User: The target is holo-[acyl-carrier-protein] synthase from Lachnoclostridium phytofermentans.

Target sequence: MIFGIGTDMIEINRVVKACERKTFLTKIYTEQEQKLLLSDIRKAASNFAVKEAVVKMFGTGFRAIAPNEIEVLRDNLGKPYVNLYGNAEILAKEHNVERIHVSITNTKELVSAYVIGEIIRE

Starting minibinder: RNPNGLTPAEQRAEDFRTLERAKRRFLRAAAAGDPDLMDDVDFNFLIDAPSDEAFLEVMEFVADWYRRQ

Predicted starting complex, target first:
């Protein structure tokens, strides 16, 4: 069962510029994400878009979730996936959201993220 | 007024006004019960904040608002 859908589109260079601020990097991205950004800073934009899409997917106007509680990584095939921590994890459990599916696409200038939260037991 | 734009003091005053307008937009979105607009306003602050201090203030402002609800 689909719990909800979220999407976001962001200009890549806006986020890359924001990463020049250390507080943005450390408050928005986990340590593992920051390692990913060392090899490809443009992934800051795709990961931020995924984080925003996840927040929109919950759709409650609730923002007790810190952005670094939504960790966006890549598997061995380069496919994006999400780990949830803290309040984000609690919120997902409260709604029985057991899977989050992620898709990312981009041009040279823009990135789009799409997420679907899935309830397995409801 | 200088030939290339704002002085540092003028820039700091403009940054403060920009931050206060953004807080107000957030509160209007919240009063309208529009969570997607609240999220958009919030996330645009985080990206476009003019300084580390402004960034941290926005994060705390929004977090405090949710805690009071």
């Amino acid at each position: 069962m689909i719990f909800g859908i979220g999407t976001d589109m962001i200009e890549i260079n806006r986020v890359v510029k924001a990463c020049e601020r250390k507080t943005f990097l450390t408050k928005i991205y986990t340590e593992q994400e920051q390692k990913l950004l060392l090899s490809d800073i443009r992934k800051a934009a795709s990961n931020f878009a995924v984080k925003e899409a996840v927040v929109k997917m919950f759709g409650t106007g609730f923002r007790a979730i810190a952005p670094n509680e939504i960790e966006v990584l890549r598997d061995n095939l380069g496919k994006p996936y999400v780990n949830l921590y803290g309040n984000a994890e609690i919120l997902a459990k409260e709604h029985n959201v057991e899977r989050i599916h992620v898709s990312i696409t981009n041009t040279k200038e823009l990135v789009s993220a799409y997420v679907i939260g899935e309830i397995i037991r409801e | 007024r200088n030939p290339n734009g704002l002085t540092p003091a003028e820039q700091r005053a403009e940054d403060f006004r920009t931050l206060e307008r953004a807080k107000r937009r957030f509160l209007r979105a919240a009063a309208a019960g529009d969570p997607d607009l609240m999220d958009d306003v919030d996330f645009n602050f985080l990206i476009d904040a003019p300084s580390d201090e402004a960034f941290l203030e926005v994060m705390e402002f929004v977090a405090d608002w949710y805690r009071r609800q």

Model: All structures and outcomes here are computed predictions, untested by experiment.

User: What happens with lysine in place of the binder's Asn44 and glutamine in place of Leu46?

Model: The variant is predicted to bind worse than the start. Asn44 normally hydrogen-bonds to target Arg14, and the Leu46 backbone to target Arg21. Lysine may repel Arg14, but the variant's placement is too uncertain to tell.

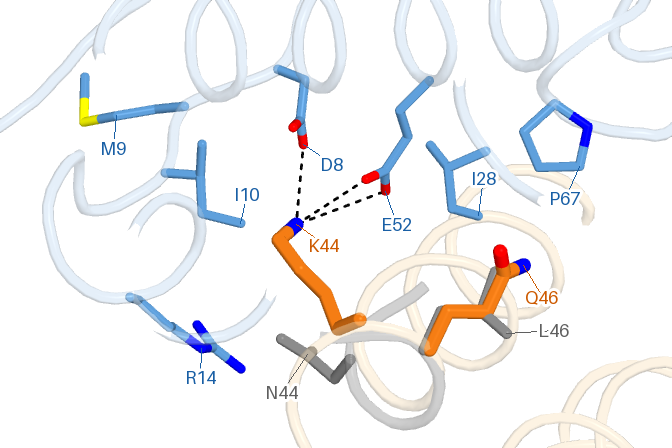
Lys44 and Gln46 near target Ile10 and Arg14, with old side chains gray, new ones orange and target residues blue. Each close-up shows one of several predicted models, with close polar atoms joined by dashes; the description keeps to bonds found in a majority of the models.

User: And lysine in place of Phe43, with aspartate in place of Leu56?

Model: Predicted affinity is far lower than the start's. Phe43 rests against target Phe48, Glu52 and Val55, and Leu56 against target Lys27. No reliable pose emerges, but charges probably suit these packing positions poorly.

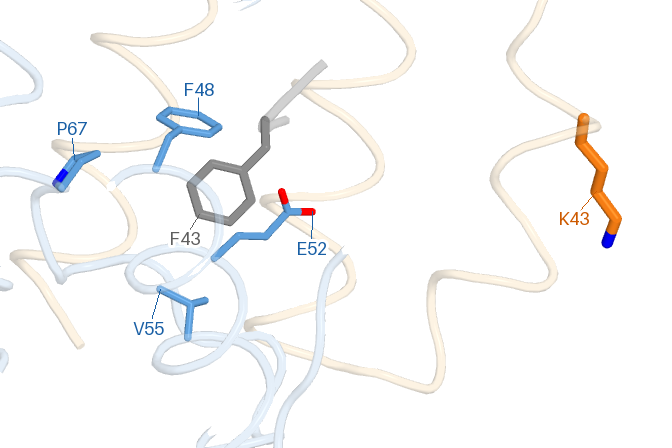
Lys43 overlaid on the earlier pose, beside target Phe48, Glu52 and Val55.

User: What about histidine in place of Pro35 and isoleucine in place of Val41?

Model: The modelled interface improves greatly, making this the best design so far. Proline only grazes target Gly59, whereas histidine lies against target Thr60 and hydrogen-bonds to it. Position 41 has no lasting contact either way. Removing proline may also steady the second helix, though neither mutation is tested alone.

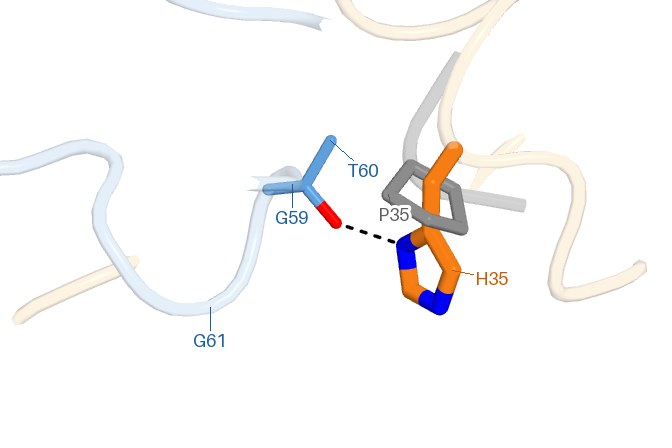
His35 near target Gly59 and Thr60.

User: On that design, valine in place of Phe43 and leucine in place of Asn44?

Model: The pair is predicted to diminish binding sharply. The new contacts are uncertain, but valine lacks the ring's reach, and leucine's side chain cannot hydrogen-bond to target Arg14.

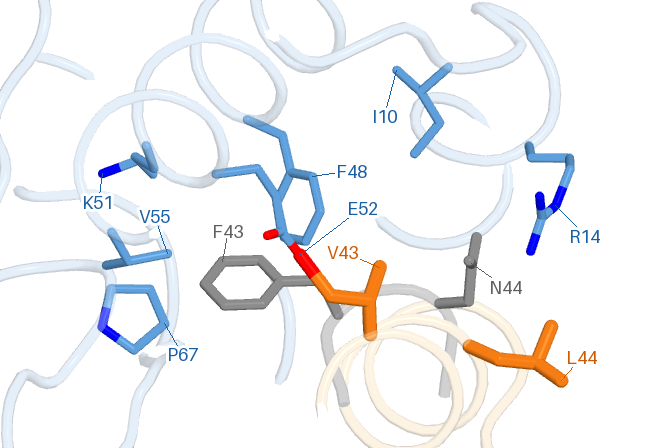
Val43 and Leu44 near target Arg14 and Phe48.

User: Glutamine in place of Asn44 and valine in place of Ile47?

Model: Predicted affinity is about the same, so neither is kept. Glutamine loses the hydrogen bond to target Arg14. Valine loses target Ile10 but retains the other contacts, and binder Met59 regains target Lys27, perhaps compensating.

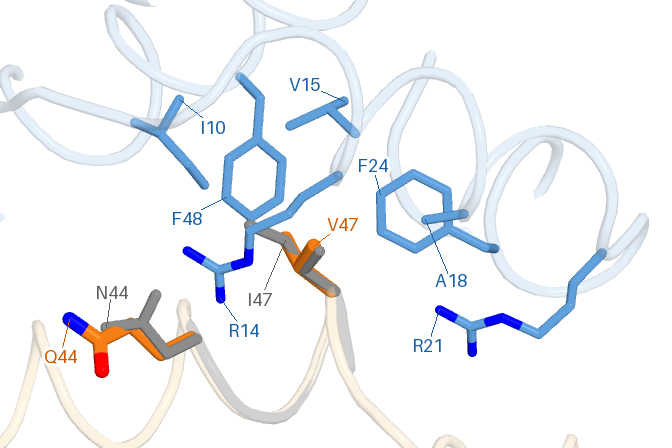
Gln44 and Val47 near target Ile10, Arg14 and Val15.

User: Valine in place of Phe43 and leucine in place of Phe55?

Model: The modelled interface deteriorates. Valine gains target Phe62 but loses Lys51 and Val55, while leucine no longer reaches target Lys27 and Ile28. Both smaller side chains seem to underfill their sites.

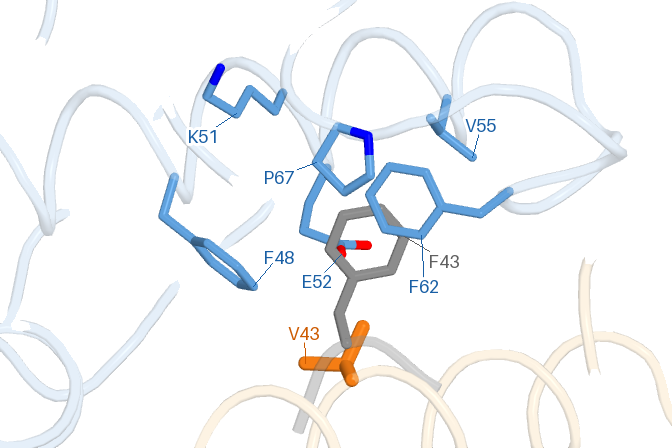
Val43 near target Phe48, Glu52 and Phe62.

User: Tyrosine in place of both Asp48 and Phe55?

Model: The predicted effect is strongly negative, and the binder cannot be placed reliably. Tyrosine cannot reproduce Asp48's salt bridge to target Arg14, which may explain part of the loss.

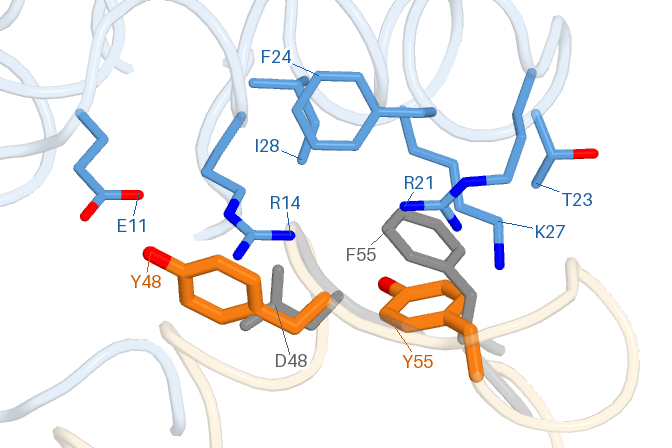
Tyr48 and Tyr55 near target Arg14 and Phe24.

User: Valine in place of Asp39 and alanine in place of Asp42?

Model: This variant is predicted to bind better, and both mutations carry forward. Asp39 touches only target Lys56, while valine also reaches Glu52 and Val55. Neither residue at 42 holds a steady contact. Added nonpolar packing and less negative charge near target Glu52 are plausible reasons.

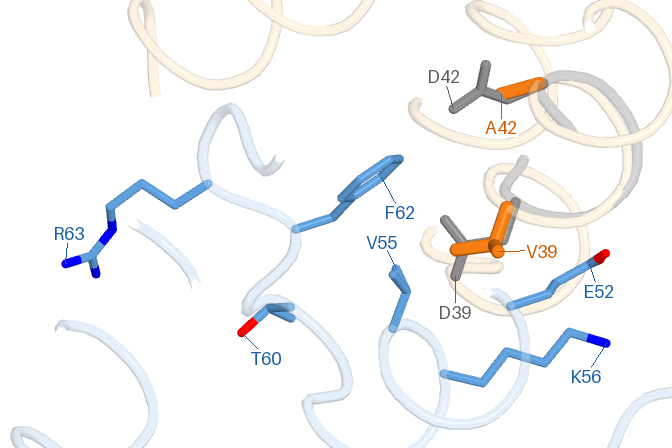
Val39 and Ala42 with target Glu52, Val55 and Lys56.

User: Serine in place of Asp40 and threonine in place of Ala54?

Model: Predicted affinity is higher, and this becomes the best design so far. Asp40 forms a salt bridge with target Lys56 but sits near the target's acidic Asp8 and Glu52. Serine hydrogen-bonds to Glu52 and Lys56, probably relieving repulsion. Position 54 stays off the interface, though an indirect contribution is possible.

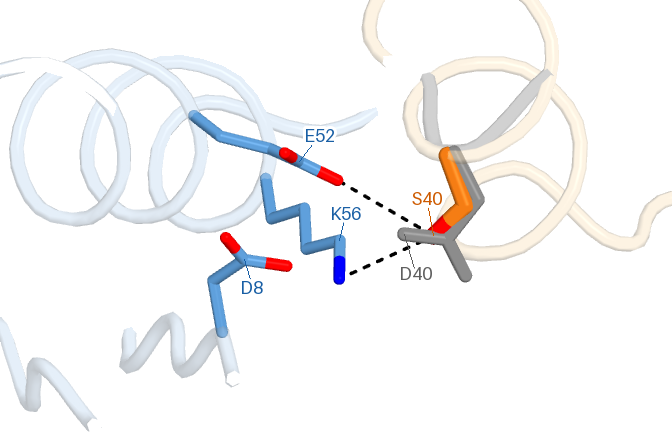
Ser40 near target Asp8, Glu52 and Lys56.

User: Tyrosine in place of Ser40 and asparagine in place of Phe43?

Model: The modelled interface deteriorates badly. Tyrosine loses serine's hydrogen bonds. Asparagine hydrogen-bonds to target Glu52 but gives up Lys51, Val55 and Pro67, apparently a poor exchange for the ring's broad packing.

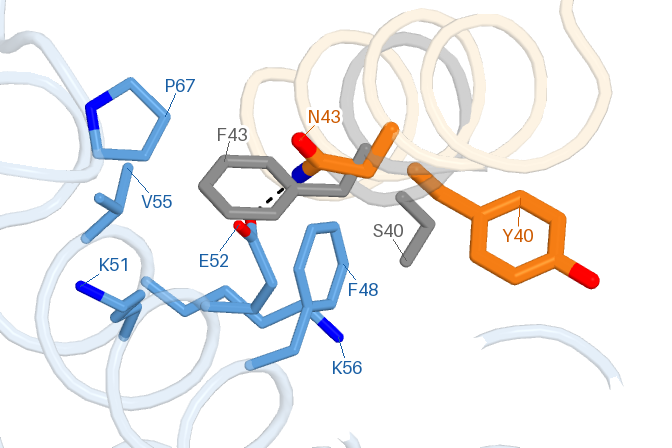
Tyr40 and Asn43 near target Phe48, Glu52 and Lys56.

User: Threonine in place of Val39 and glutamine in place of Glu57?

Model: The predicted effect is negative. Threonine touches target Val55 and Lys56 as valine does, and position 57 has no stable contact before or after, so the contacts leave this unexplained.

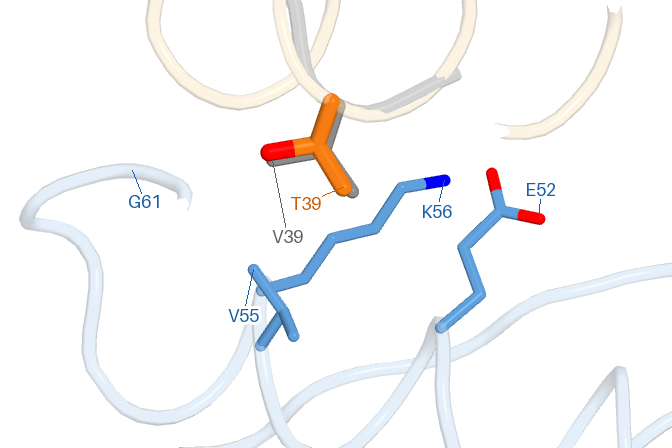
Thr39 near target Val55 and Lys56.

User: Tryptophan in place of both Ser40 and Ala63?

Model: Predicted affinity is much lower. Trp63 makes fuller contact with target Ala64, but Trp40 merely brushes target Glu52. Losing serine's hydrogen bonds may outweigh the added packing.

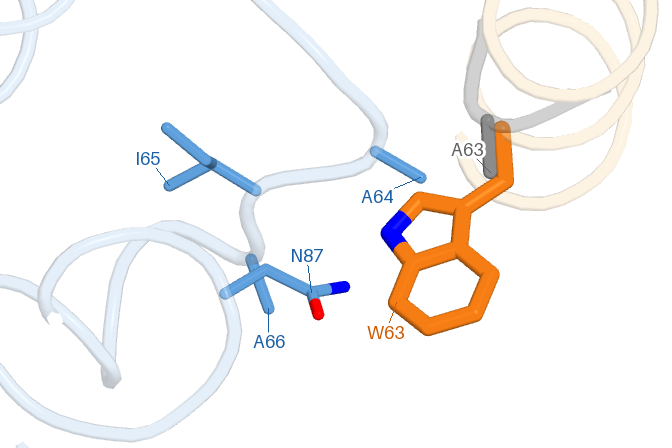
Trp63 near target Ala64.

User: Asparagine in place of His35 and arginine in place of Phe43?

Model: The variant is predicted to bind far worse. Asparagine hydrogen-bonds to the backbone of target Gly59. Arginine forms a salt bridge with target Asp8 but approaches the target's positive Arg14. The binder shifts, and its Val39, Ser40 and Ile47 all lose contacts, suggesting that the new bonds come at the expense of overall fit.

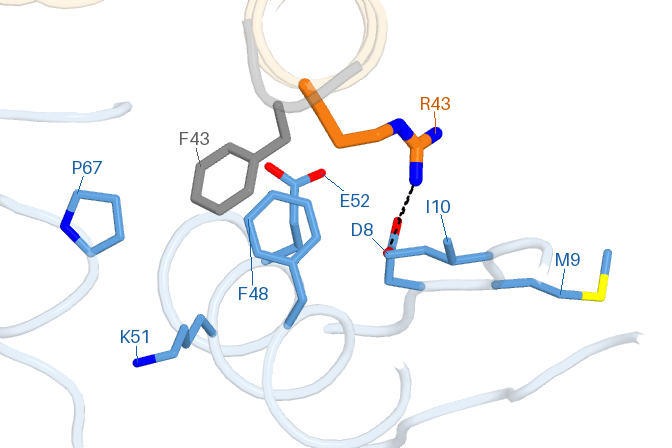
Arg43 near target Asp8, Phe48 and Glu52.

User: Glutamate in place of Asp36 and tyrosine in place of Phe55?

Model: These are predicted to diminish binding. Both positions keep their partners, but binder Ser40 loses its hydrogen bond to target Lys56, and binder Leu56 leaves target Thr23 and Lys27. The larger side chains may unsettle their neighbours.

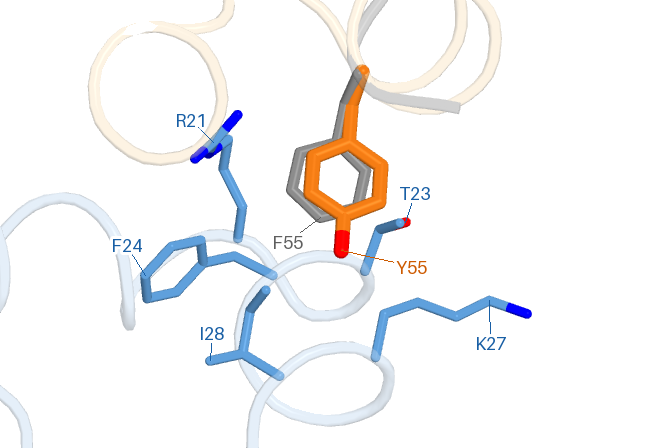
Tyr55 near target Thr23, Phe24, Lys27 and Ile28.

User: Glutamine in place of Asp48 and lysine in place of Asp52?

Model: Predicted affinity is far lower, with no dependable pose. Asp48 pairs with target Arg14, and Asp52 hydrogen-bonds to target Thr23. Removing both acids and adding a positive charge probably clashes with this basic surface.

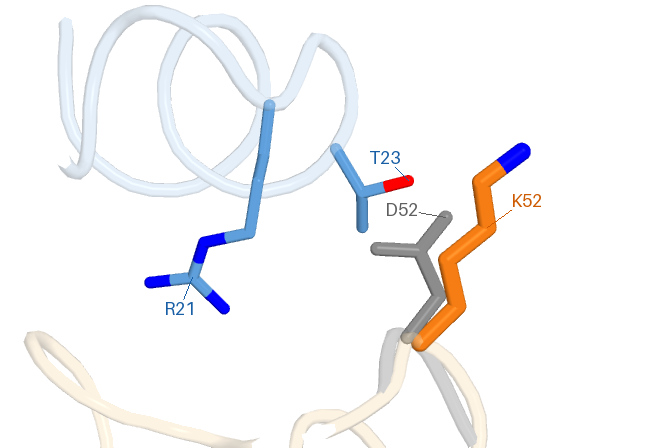
Lys52 overlaid on the earlier pose, near target Arg21 and Thr23.

User: Glutamate in place of both Asp48 and Phe55?

Model: The modelled interface deteriorates. Glu48 preserves the salt bridge to target Arg14. Glu55 gains a salt bridge to target Arg21 and hydrogen bonds to Thr23 and the Phe24 backbone, but loses Lys27 and Ile28. Those polar bonds seem not to replace the ring's packing.

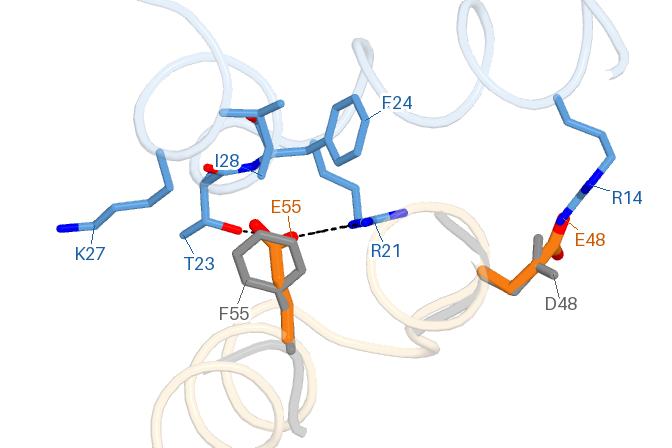
Glu48 and Glu55 near target Arg14, Arg21 and Thr23.

User: Leucine in place of Val39 and glycine in place of Asp48?

Model: This variant is predicted to bind worse. Leucine adds contact with target Phe62, but glycine forfeits the salt bridge to target Arg14 and may loosen the helix, making it the likelier cause.

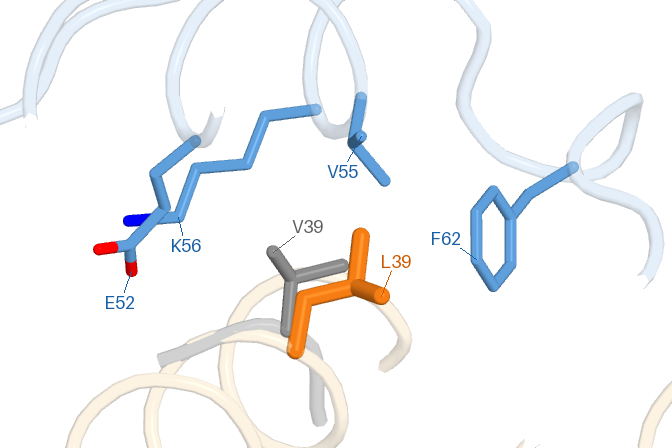
Leu39 near target Val55, Lys56 and Phe62.

User: Proline in place of Thr18 and leucine in place of Ile47?

Model: The predicted effect is roughly neutral, and neither is kept. Position 18, in the first helix, does not engage the target. Leucine retains isoleucine's contacts and adds target Val15 and Phe24, suggesting a site tolerant of different aliphatic shapes.

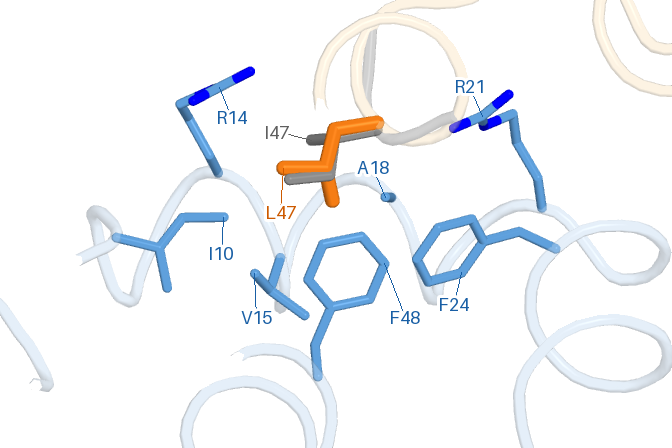
Leu47 near target Ile10, Val15, Phe24 and Phe48.

User: Aspartate in place of Ser40 and tryptophan in place of Phe55?

Model: The pair is predicted to diminish binding greatly. Aspartate restores the salt bridge to target Lys56, but also the likely repulsion from target Asp8 and Glu52. Tryptophan keeps target Lys27 and Ile28 yet loses Thr23 and Phe24, perhaps because of its bulk.

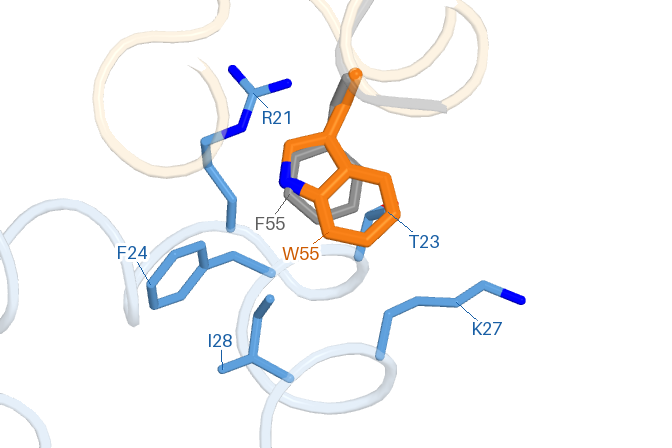
Trp55 near target Phe24, Lys27 and Ile28.

User: Which design ranks best overall?

Model: The one carrying His35, Val39, Ser40, Ile41, Ala42 and Thr54. It is predicted to bind far better than the start, with a confidently modelled interface.

Final sequence: RNPNGLTPAEQRAEDFRTLERAKRRFLRAAAAGDHDLMVSIAFNFLIDAPSDETFLEVMEFVADWYRRQ

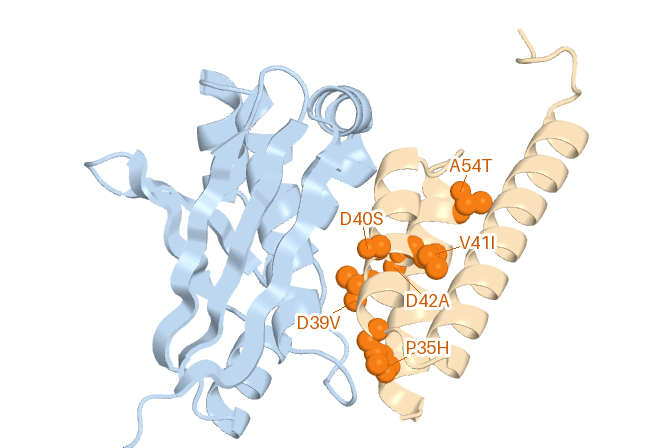
The final complex, with the target pale blue, the binder pale orange and side chains that differ from the start as orange spheres.

User: What does this target want from a binder?

Model: The predictions favor an interface built on the binder's second and third helices, although paired mutations make each position's preference an inference. Phenylalanine suits position 43, against target Phe48 and Val55, and position 55, against target Phe24 and Ile28. Every variant replacing either ring ranks lower. Position 47 accepts isoleucine, valine or leucine, and valine suits 39.

Around that core, they favor a small, neutral hydrogen-bonding residue at 40, between target Glu52 and Lys56, and possibly histidine over proline at 35. Binder Asp48 and Asn44 engage target Arg14, with glutamine tolerated at 44, while binder Asp52 engages target Thr23.

They disfavor acidic or bulky residues at 40, smaller or charged ones at 43, even other aromatics at 55, and losing acids or adding lysine near target Arg14 and Arg21.